The target is an MmcQ/YjbR family DNA-binding protein from Brevundimonas.

Target sequence: MTIEDVERYCLSLKAAVAERPFGPSLLVFKVGGKIFALLNEAEANVSFKASDIANELLREQGRARRAPYLPRGGWLNVEHLDAWHQDELNELIHWSYQRVTASLTRQARKDLGL

Starting minibinder sequence: MDKKLKKILDKVKKEFPDVDIDLTYHPEPGIVVLWLGEDDFFMIKSKKNKKGDYDPDLLKKAKKLTKEYLKNQ

Modelled complex:
Amino acid sequence: MTIEDVERYCLSLKAAVAERPFGPSLLVFKVGGKIFALLNEAEANVSFKASDIANELLREQGRARRAPYLPRGGWLNVEHLDAWHQDELNELIHWSYQRVTASLTRQARKDLGL
Amino acid sequence: MDKKLKKILDKVKKEFPDVDIDLTYHPEPGIVVLWLGEDDFFMIKSKKNKKGDYDPDLLKKAKKLTKEYLKNQ
Repeated sequence: MTIEDVERYCLSLKAAVAERPFGPSLLVFKVGGKIFALLNEAEANVSFKASDIANELLREQGRARRAPYLPRGGWLNVEHLDAWHQDELNELIHWSYQRVTASLTRQARKDLGL
Repeated sequence: MDKKLKKILDKVKKEFPDVDIDLTYHPEPGIVVLWLGEDDFFMIKSKKNKKGDYDPDLLKKAKKLTKEYLKNQ
């Protein structure tokens, strides 16, 4: 996958928005005001919330690391985006998006059409 | 945690004593992460200057985000 493929997929998710609150290198993807993915365009890596199982497997395999500056909540960071199949990485990002949307209130999900 | 960030954290905790709150500083890219509850967070642009001071609006932003978080619980 490329940086552009990651951005395109994140923005394809319903009610997803992108912001650059910290300068040009870090693209932050939100739904309902909560972050579900971070794309570092300068270093070509992406962070997302992952399940306990994905955390264990991907970190043990050396395919992901703990997300920088997010030591809580099960956030992973993947580098070498070009080595990832789109379907596999998109599925991981989608899980993060679903977990974050599930953490919104029922009214917030209704307001966003979720 | 440096003393200046600890003062800011203590002020936020004082206003919102019933929620688990933490702040962590990351000099690259110059952010403070506001942790709320079990695993919710917000990122706030705030890079320390050479004197070690955070942006003057960090406290205000942290309080606003915490208030909004509690409204949505």

Every structure and every effect on binding described here comes from computation, not experiment.

## Candidate 1: position 31

We mutate isoleucine 31 to methionine in the binder's second strand, where it rests against the target's Phe22 and Tyr69. Introducing this mutation raises the predicted affinity.

Met31 keeps both partners, and the binder's Pro29 now reaches Phe22. A flexible, unbranched side chain may settle more easily against these rings. This becomes the reference, the best design so far and the one we build on.

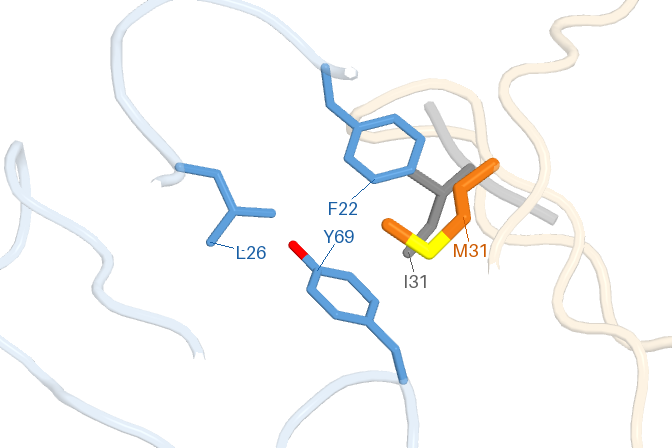
Isoleucine 31 to methionine, with the old side chain in gray, the new one in orange, and target Phe22, Leu26 and Tyr69 in blue. The close-ups each come from a single predicted structure, whose polar contacts are dashed; the text counts only contacts that most of the models share.

## Candidate 2: positions 31 and 43

Next we pair methionine 31 to aspartate with methionine 43 to tryptophan. Met31 touches the target's Phe22 and Tyr69, while Met43, on the binder's third strand, meets those plus Ile35, Leu38 and Leu70. The predicted effect on binding is strongly unfavorable.

No reliable binding arrangement emerges. A charge on a greasy surface could be responsible, as could a bulky ring in a snug space.

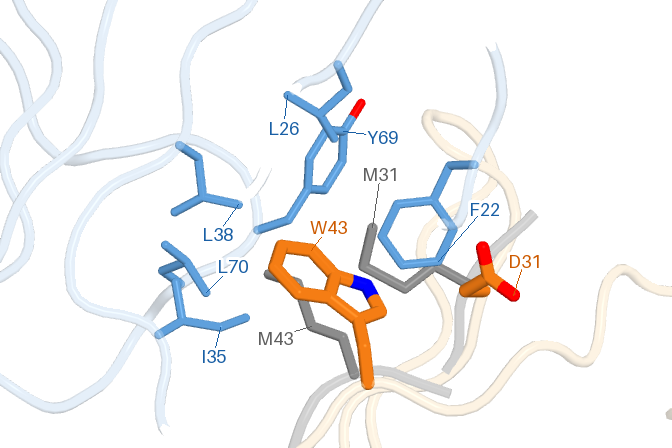
Methionine 31 to aspartate and methionine 43 to tryptophan, near target Phe22, Ile35, Leu38 and Tyr69.

## Candidate 3: position 26

The binder's first strand leans on the target's Tyr69 through His26. If we mutate histidine 26 to aspartate, the binder is expected to bind worse.

Asp26 still touches Tyr69. The binder's Val33 gains target Leu70 as Met43 loses it, and its Asp39 forms a salt bridge with target Arg99. A small carboxylate may be a poorer partner for tyrosine than histidine's ring.

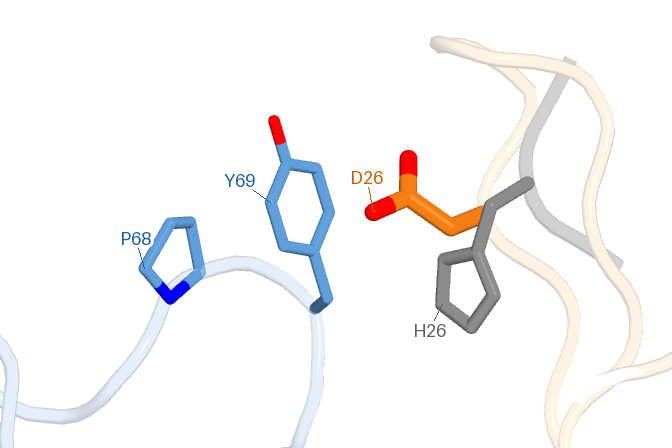
Histidine 26 to aspartate, beside target Pro68 and Tyr69.

## Candidate 4: positions 41 and 44

Two mutations share the third strand: phenylalanine 41 to asparagine and isoleucine 44 to tyrosine. Phe41 nestles against the target's Ile35, Leu70 and Trp75, whereas Ile44 only grazes its Phe22. Introducing the pair lowers the predicted affinity.

The complex cannot be modelled with confidence. Swapping a well-packed ring for a small polar group is a plausible cause, though Tyr44 may contribute.

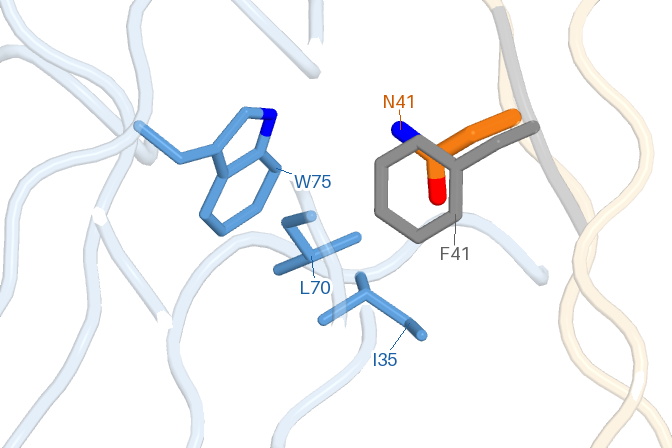
Phenylalanine 41 to asparagine, with target Ile35, Leu70 and Trp75.

## Candidate 5: position 39

We mutate aspartate 39 to threonine in a binder loop, where the aspartate forms a salt bridge with the target's Lys49. The computed effect on binding is unfavorable.

Thr39 lies against Lys49 and target Gly73 without a polar bond. It may be too short to offer the lysine's charged tip a substitute partner.

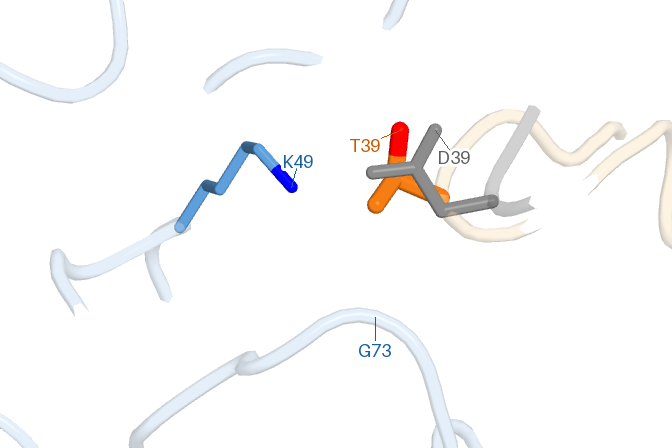
Aspartate 39 to threonine, next to target Lys49 and Gly73.

## Candidate 6: positions 41 and 43

The binder's Phe41 and Met43 together cover a hydrophobic patch that includes the target's Phe22, Ile35, Leu38, Leu70 and Trp75. If we mutate phenylalanine 41 to tryptophan and methionine 43 to tryptophan, the binder is predicted to bind worse.

Its placement on the target becomes uncertain. Two large rings may overfill the patch, but we cannot separate their effects.

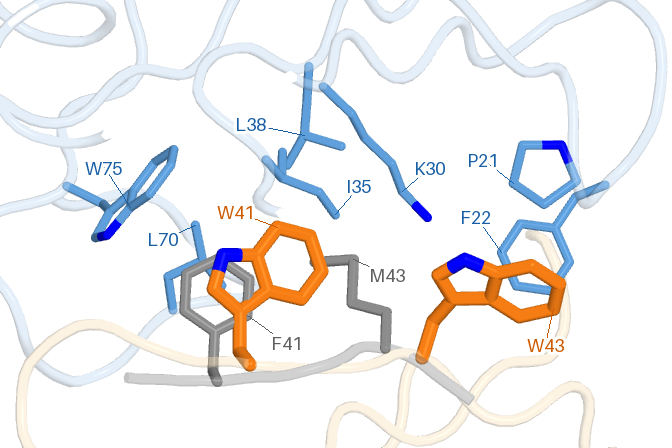
Phenylalanine 41 to tryptophan and methionine 43 to tryptophan, among target Phe22, Ile35, Leu38, Leu70 and Trp75.

## Candidate 7: position 33

On the second strand, we mutate valine 33 to methionine. The valine only brushes the target's Tyr69 and Leu70. Introducing the longer side chain lowers the modelled affinity.

Met33 gets no better grip. Meanwhile, the binder's Pro29 loses target Tyr69, and its Met43 loses target Leu38 and Leu70. The extra length seems to disturb the neighbors.

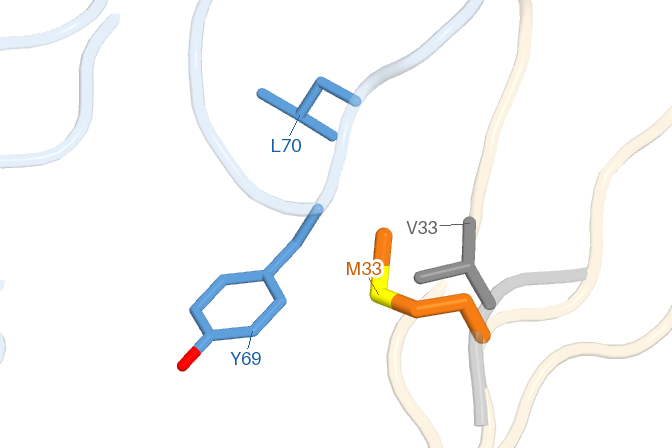
Valine 33 to methionine, near target Tyr69 and Leu70.

## Candidate 8: position 39

We return to the salt bridge with the target's Lys49 and mutate aspartate 39 to glutamine. The predicted effect on binding is favorable.

Gln39 hydrogen-bonds to Lys49, and the binder's Glu38 gains a backbone-to-backbone hydrogen bond with target Gly73. Glutamine's reach may let it keep the lysine, as threonine could not, while the loop settles into a better position. This is the new reference.

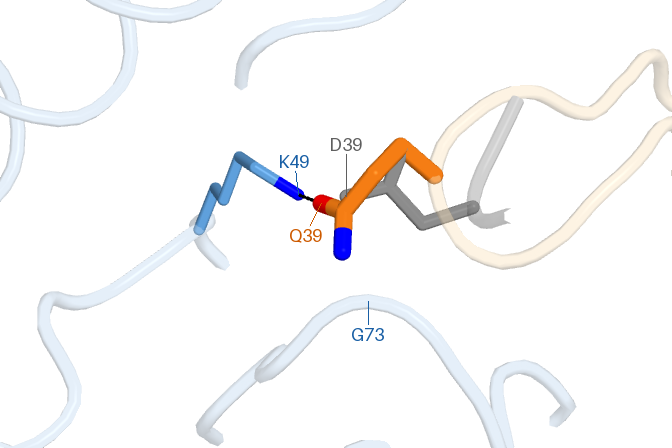
Aspartate 39 to glutamine, with target Lys49 and Gly73.

## Candidate 9: position 26

The binder's His26 still rests on the target's Tyr69. If we mutate histidine 26 to lysine, binding is expected to weaken.

Lys26 keeps that contact, but the binder's Pro29 and Met31 lose Tyr69, and its Met43 loses target Leu70. In this setting, histidine may help hold the surrounding residues in place.

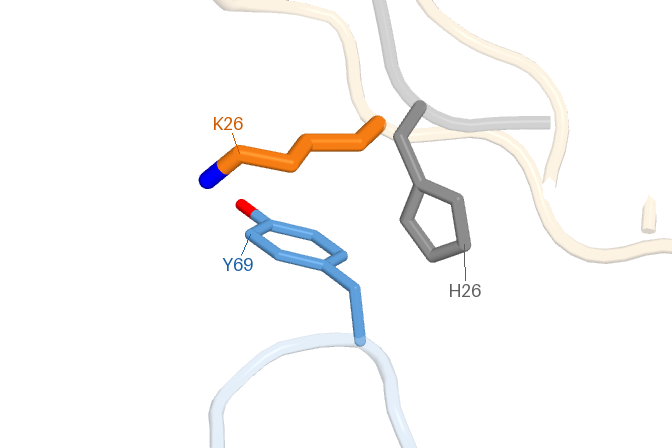
Histidine 26 to lysine, against target Tyr69.

## Candidate 10: positions 20 and 41

We combine aspartate 20 to phenylalanine with phenylalanine 41 to leucine. Asp20, in a binder loop, forms a salt bridge with the target's Arg72, and Phe41 contacts its Ile35, Leu70 and Trp75. Introducing both sharply lowers the predicted affinity.

Phe20 lies against Arg72 without pairing its charge, and Leu41 falls short of Ile35. The binder's backbone also loses its hydrogen bonds to target Arg72 and Gly73. New ones to target Tyr69 and Arg99 apparently cannot compensate, and either mutation could be responsible.

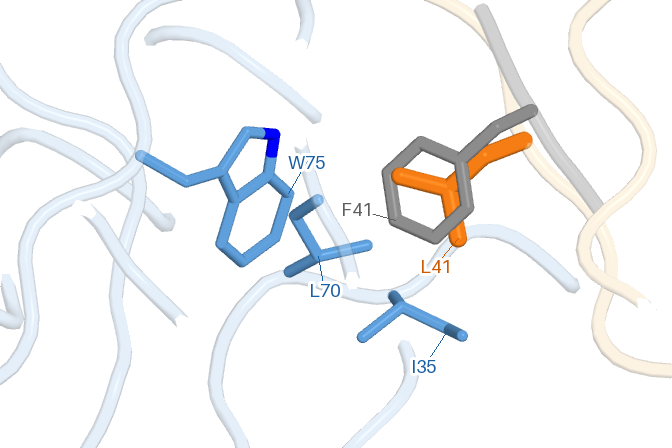
Phenylalanine 41 to leucine, with target Ile35, Leu70 and Trp75.

## Candidate 11: position 29

We mutate proline 29 to alanine in the loop between the binder's first two strands, where the proline touches the target's Phe22 and Tyr69. The computed effect on binding is strongly unfavorable.

Ala29 keeps only Tyr69, which the binder's Met43 loses even as its His26 and Glu28 make new contacts there. Proline probably supplies both a nonpolar surface for Phe22 and stiffness for the turn.

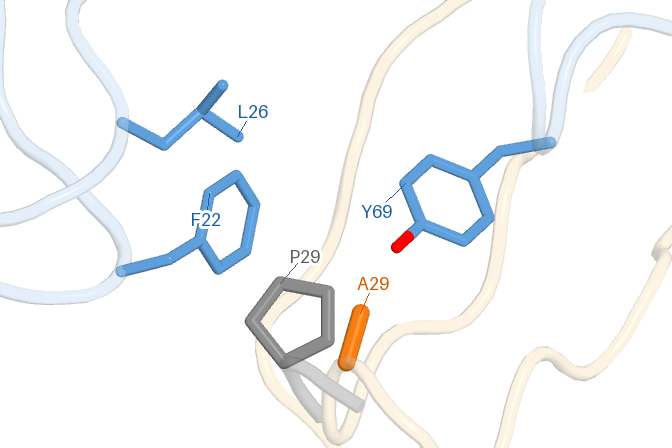
Proline 29 to alanine, near target Phe22, Leu26 and Tyr69.

## Candidate 12: positions 43 and 45

The binder's Met43 sits in the hydrophobic patch, and its Lys45, in the following loop, lies along the target's Phe22. If we mutate methionine 43 to phenylalanine and lysine 45 to glutamine, the binder is predicted to bind worse.

Phe43 trades target Tyr69 for Val28. Gln45 keeps Phe22 and adds a hydrogen bond to the backbone of target Pro21. These contacts look reasonable and do not explain the decline.

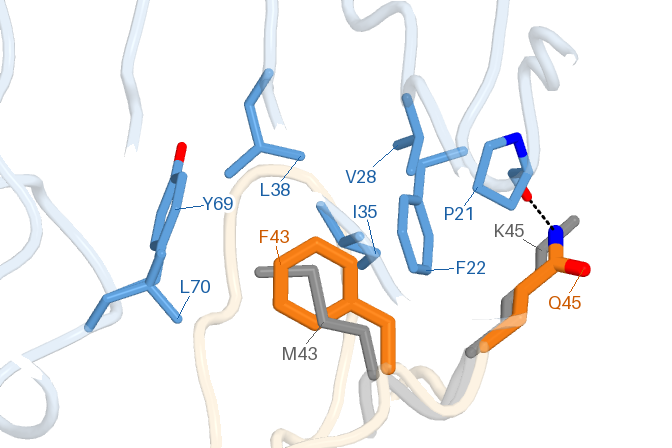
Methionine 43 to phenylalanine and lysine 45 to glutamine, with target Pro21, Phe22, Val28 and Tyr69.

## Candidate 13: position 24

On the first strand, we mutate threonine 24 to isoleucine. The threonine only skims the target's Tyr69. Introducing isoleucine raises the predicted affinity.

Ile24 makes glancing contact with target Pro71, and the binder's Asp20 loses its salt bridge to target Arg72. The contacts offer little explanation, though a nonpolar residue may suit this edge. This becomes the reference.

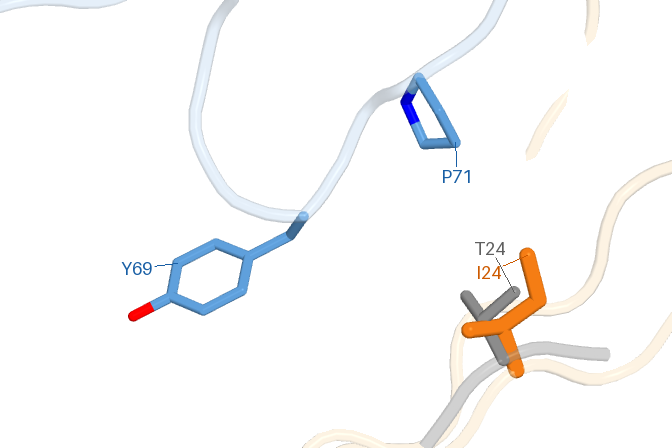
Threonine 24 to isoleucine, near target Tyr69 and Pro71.

## Candidate 14: position 41

This time we mutate phenylalanine 41 to methionine on its own, at the site formed by the target's Ile35, Leu70 and Trp75. The modelled effect on binding is unfavorable.

Met41 reaches the same residues, and the binder's His26 gains a hydrogen bond to the backbone of target Tyr69. A flat, rigid ring probably fills the site better than a flexible chain.

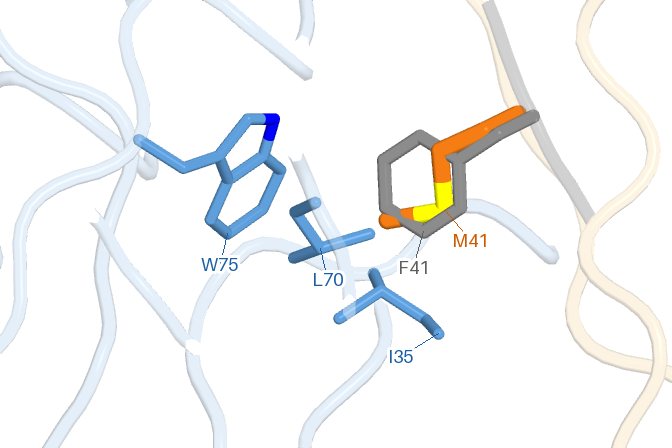
Phenylalanine 41 to methionine, against target Ile35, Leu70 and Trp75.

## Candidate 15: positions 26 and 30

The binder's His26 contacts the target's Tyr69, and its Gly30, in the nearby loop, just grazes target Phe22. If we mutate histidine 26 to lysine and glycine 30 to serine, the binder is expected to bind better.

Both new residues keep the old contacts. Tyr69 now meets the binder's Ile24 and Pro27 instead of Pro29 and Met31, and the salt bridge to target Arg72 passes from the binder's Asp22 to Asp20.

Lys26 was unfavorable in candidate 9, so its value seems to depend on context. Ser30, the inherited Ile24 or both could make the difference. The pair joins the reference.

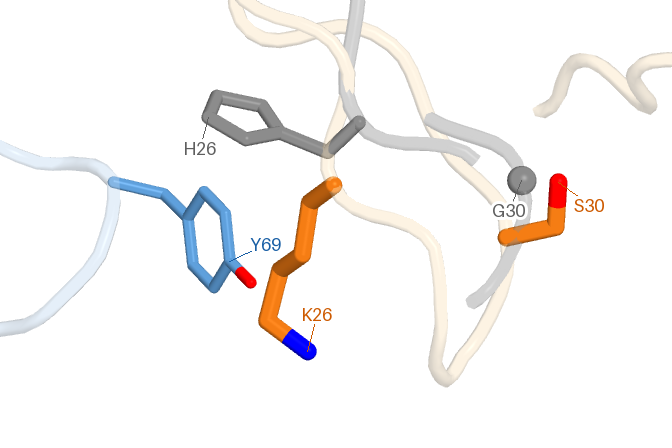
Histidine 26 to lysine and glycine 30 to serine, with target Tyr69.

## Candidate 16: positions 35 and 39

We pair tryptophan 35 to phenylalanine with glutamine 39 to tyrosine. Trp35, on the second strand, spans the target's Leu70, Pro71 and Arg72, while Gln39 hydrogen-bonds to its Lys49. Introducing these mutations greatly lowers the predicted affinity.

Phe35 keeps the same partners with a smaller ring. Tyr39 loses the hydrogen bond and hardly reaches Lys49 or target Gly73. Either change could outweigh the salt bridge restored between the binder's Asp22 and Arg72.

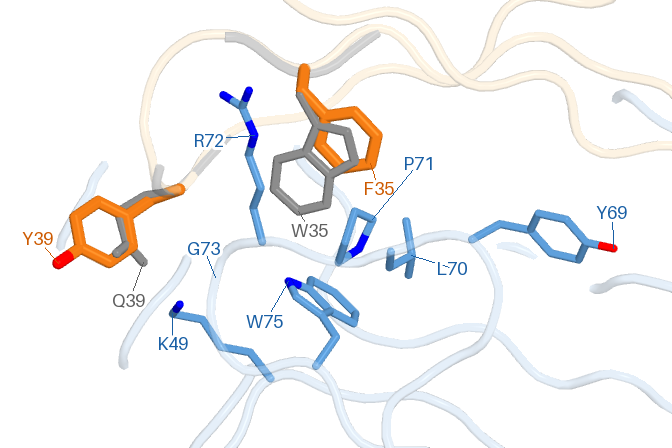
Tryptophan 35 to phenylalanine and glutamine 39 to tyrosine, with target Lys49, Leu70, Pro71, Arg72 and Gly73.

## Candidate 17: position 43

We mutate methionine 43 to glutamine where it now meets the target's Phe22, Ile35 and Leu38. The predicted effect on binding is unfavorable.

The binder shifts, and Gln43 hydrogen-bonds to the backbone of target Pro21. The binder's Pro27 and Pro29 lose contacts, and its Lys13 approaches the like-charged target Arg72. Glutamine resembles methionine in length but is probably too polar for this patch.

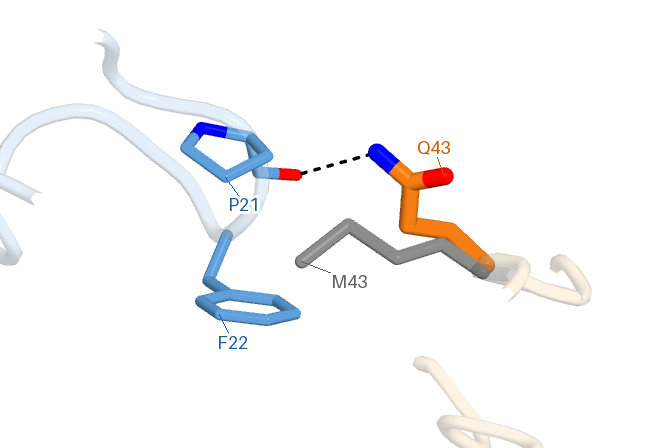
Methionine 43 to glutamine, with the old binder laid onto the new pose beside target Pro21 and Phe22.

## Candidate 18: position 41

The binder's Phe41 remains against the target's Ile35, Leu70 and Trp75. If we mutate phenylalanine 41 to histidine, binding is expected to be much weaker.

The binder moves much as it did with Gln43, leaving His41 against target Phe22 instead. A ring alone seems insufficient, and histidine is likely too small and polar.

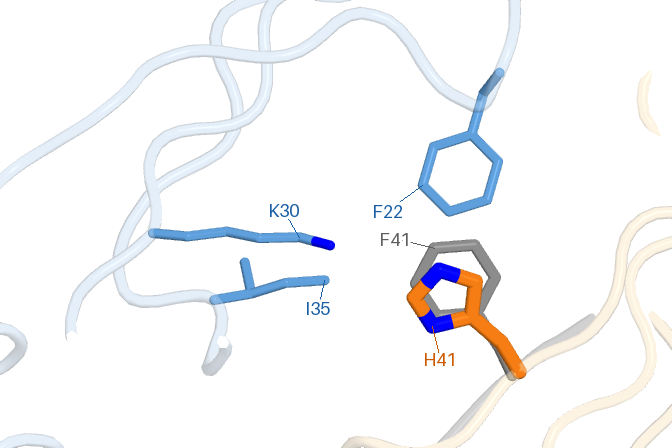
Phenylalanine 41 to histidine, with the old binder laid onto the new pose near target Phe22, Lys30 and Ile35.

## Candidate 19: position 43

We mutate methionine 43 to valine, again at the target's Phe22, Ile35 and Leu38. Introducing valine sharply lowers the computed affinity.

The binder slides, Val43 touches only target Pro21 and Phe22, and the binder's Trp35 loses target Arg72. Valine is nonpolar but probably too short to reach Ile35 and Leu38.

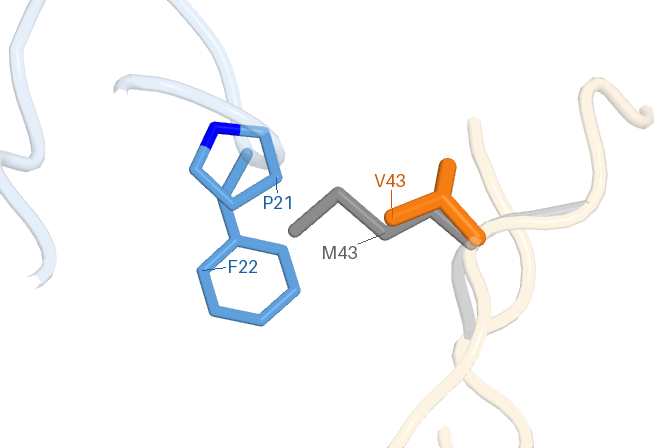
Methionine 43 to valine, with the old binder laid onto the new pose beside target Pro21 and Phe22.

## What this target wants

The best design is candidate 15, with a confidently modelled interface and far better predicted binding than the start. It carries threonine 24 to isoleucine, histidine 26 to lysine, glycine 30 to serine, isoleucine 31 to methionine and aspartate 39 to glutamine.

Final sequence: MDKKLKKILDKVKKEFPDVDIDLIYKPEPSMVVLWLGEQDFFMIKSKKNKKGDYDPDLLKKAKKLTKEYLKNQ

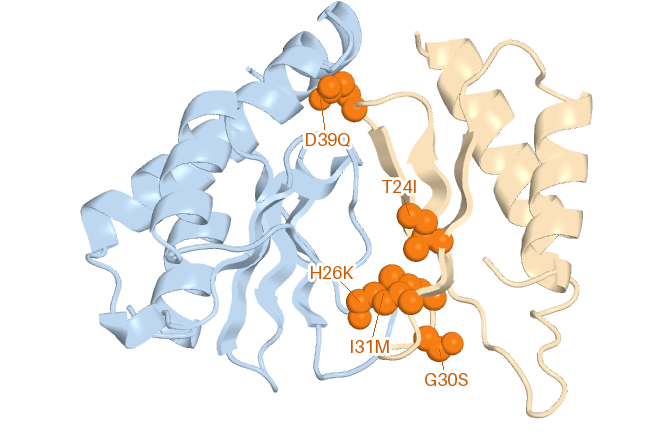
The whole final complex, with the target in pale blue, the binder in pale orange and the side chains that differ from the start as orange spheres.

The predictions favor a closely fitted hydrophobic center. The binder's position 41 prefers phenylalanine against target Ile35, Leu70 and Trp75, and position 43 prefers a long, flexible methionine against target Phe22, Ile35 and Leu38. The binder's Pro29 and Met31 also cover Phe22, while its Ile24, Lys26 and Pro27 gather around target Tyr69. Lys26 is favored only in the company of Ile24 and Ser30.

Around this center, the predictions favor glutamine at binder position 39, bonded to target Lys49, with the adjacent backbone bonded to target Arg72 and Gly73. The best design also retains Trp35 across target Leu70 to Arg72, and salt bridges from Asp20 to target Arg72 and Asp40 to target Lys34, though none was tested alone.

The predictions argue against polar or shorter side chains at binder positions 41 and 43, tryptophan at both, methionine at 33, aspartate at 26, threonine at 39 and alanine in place of Pro29.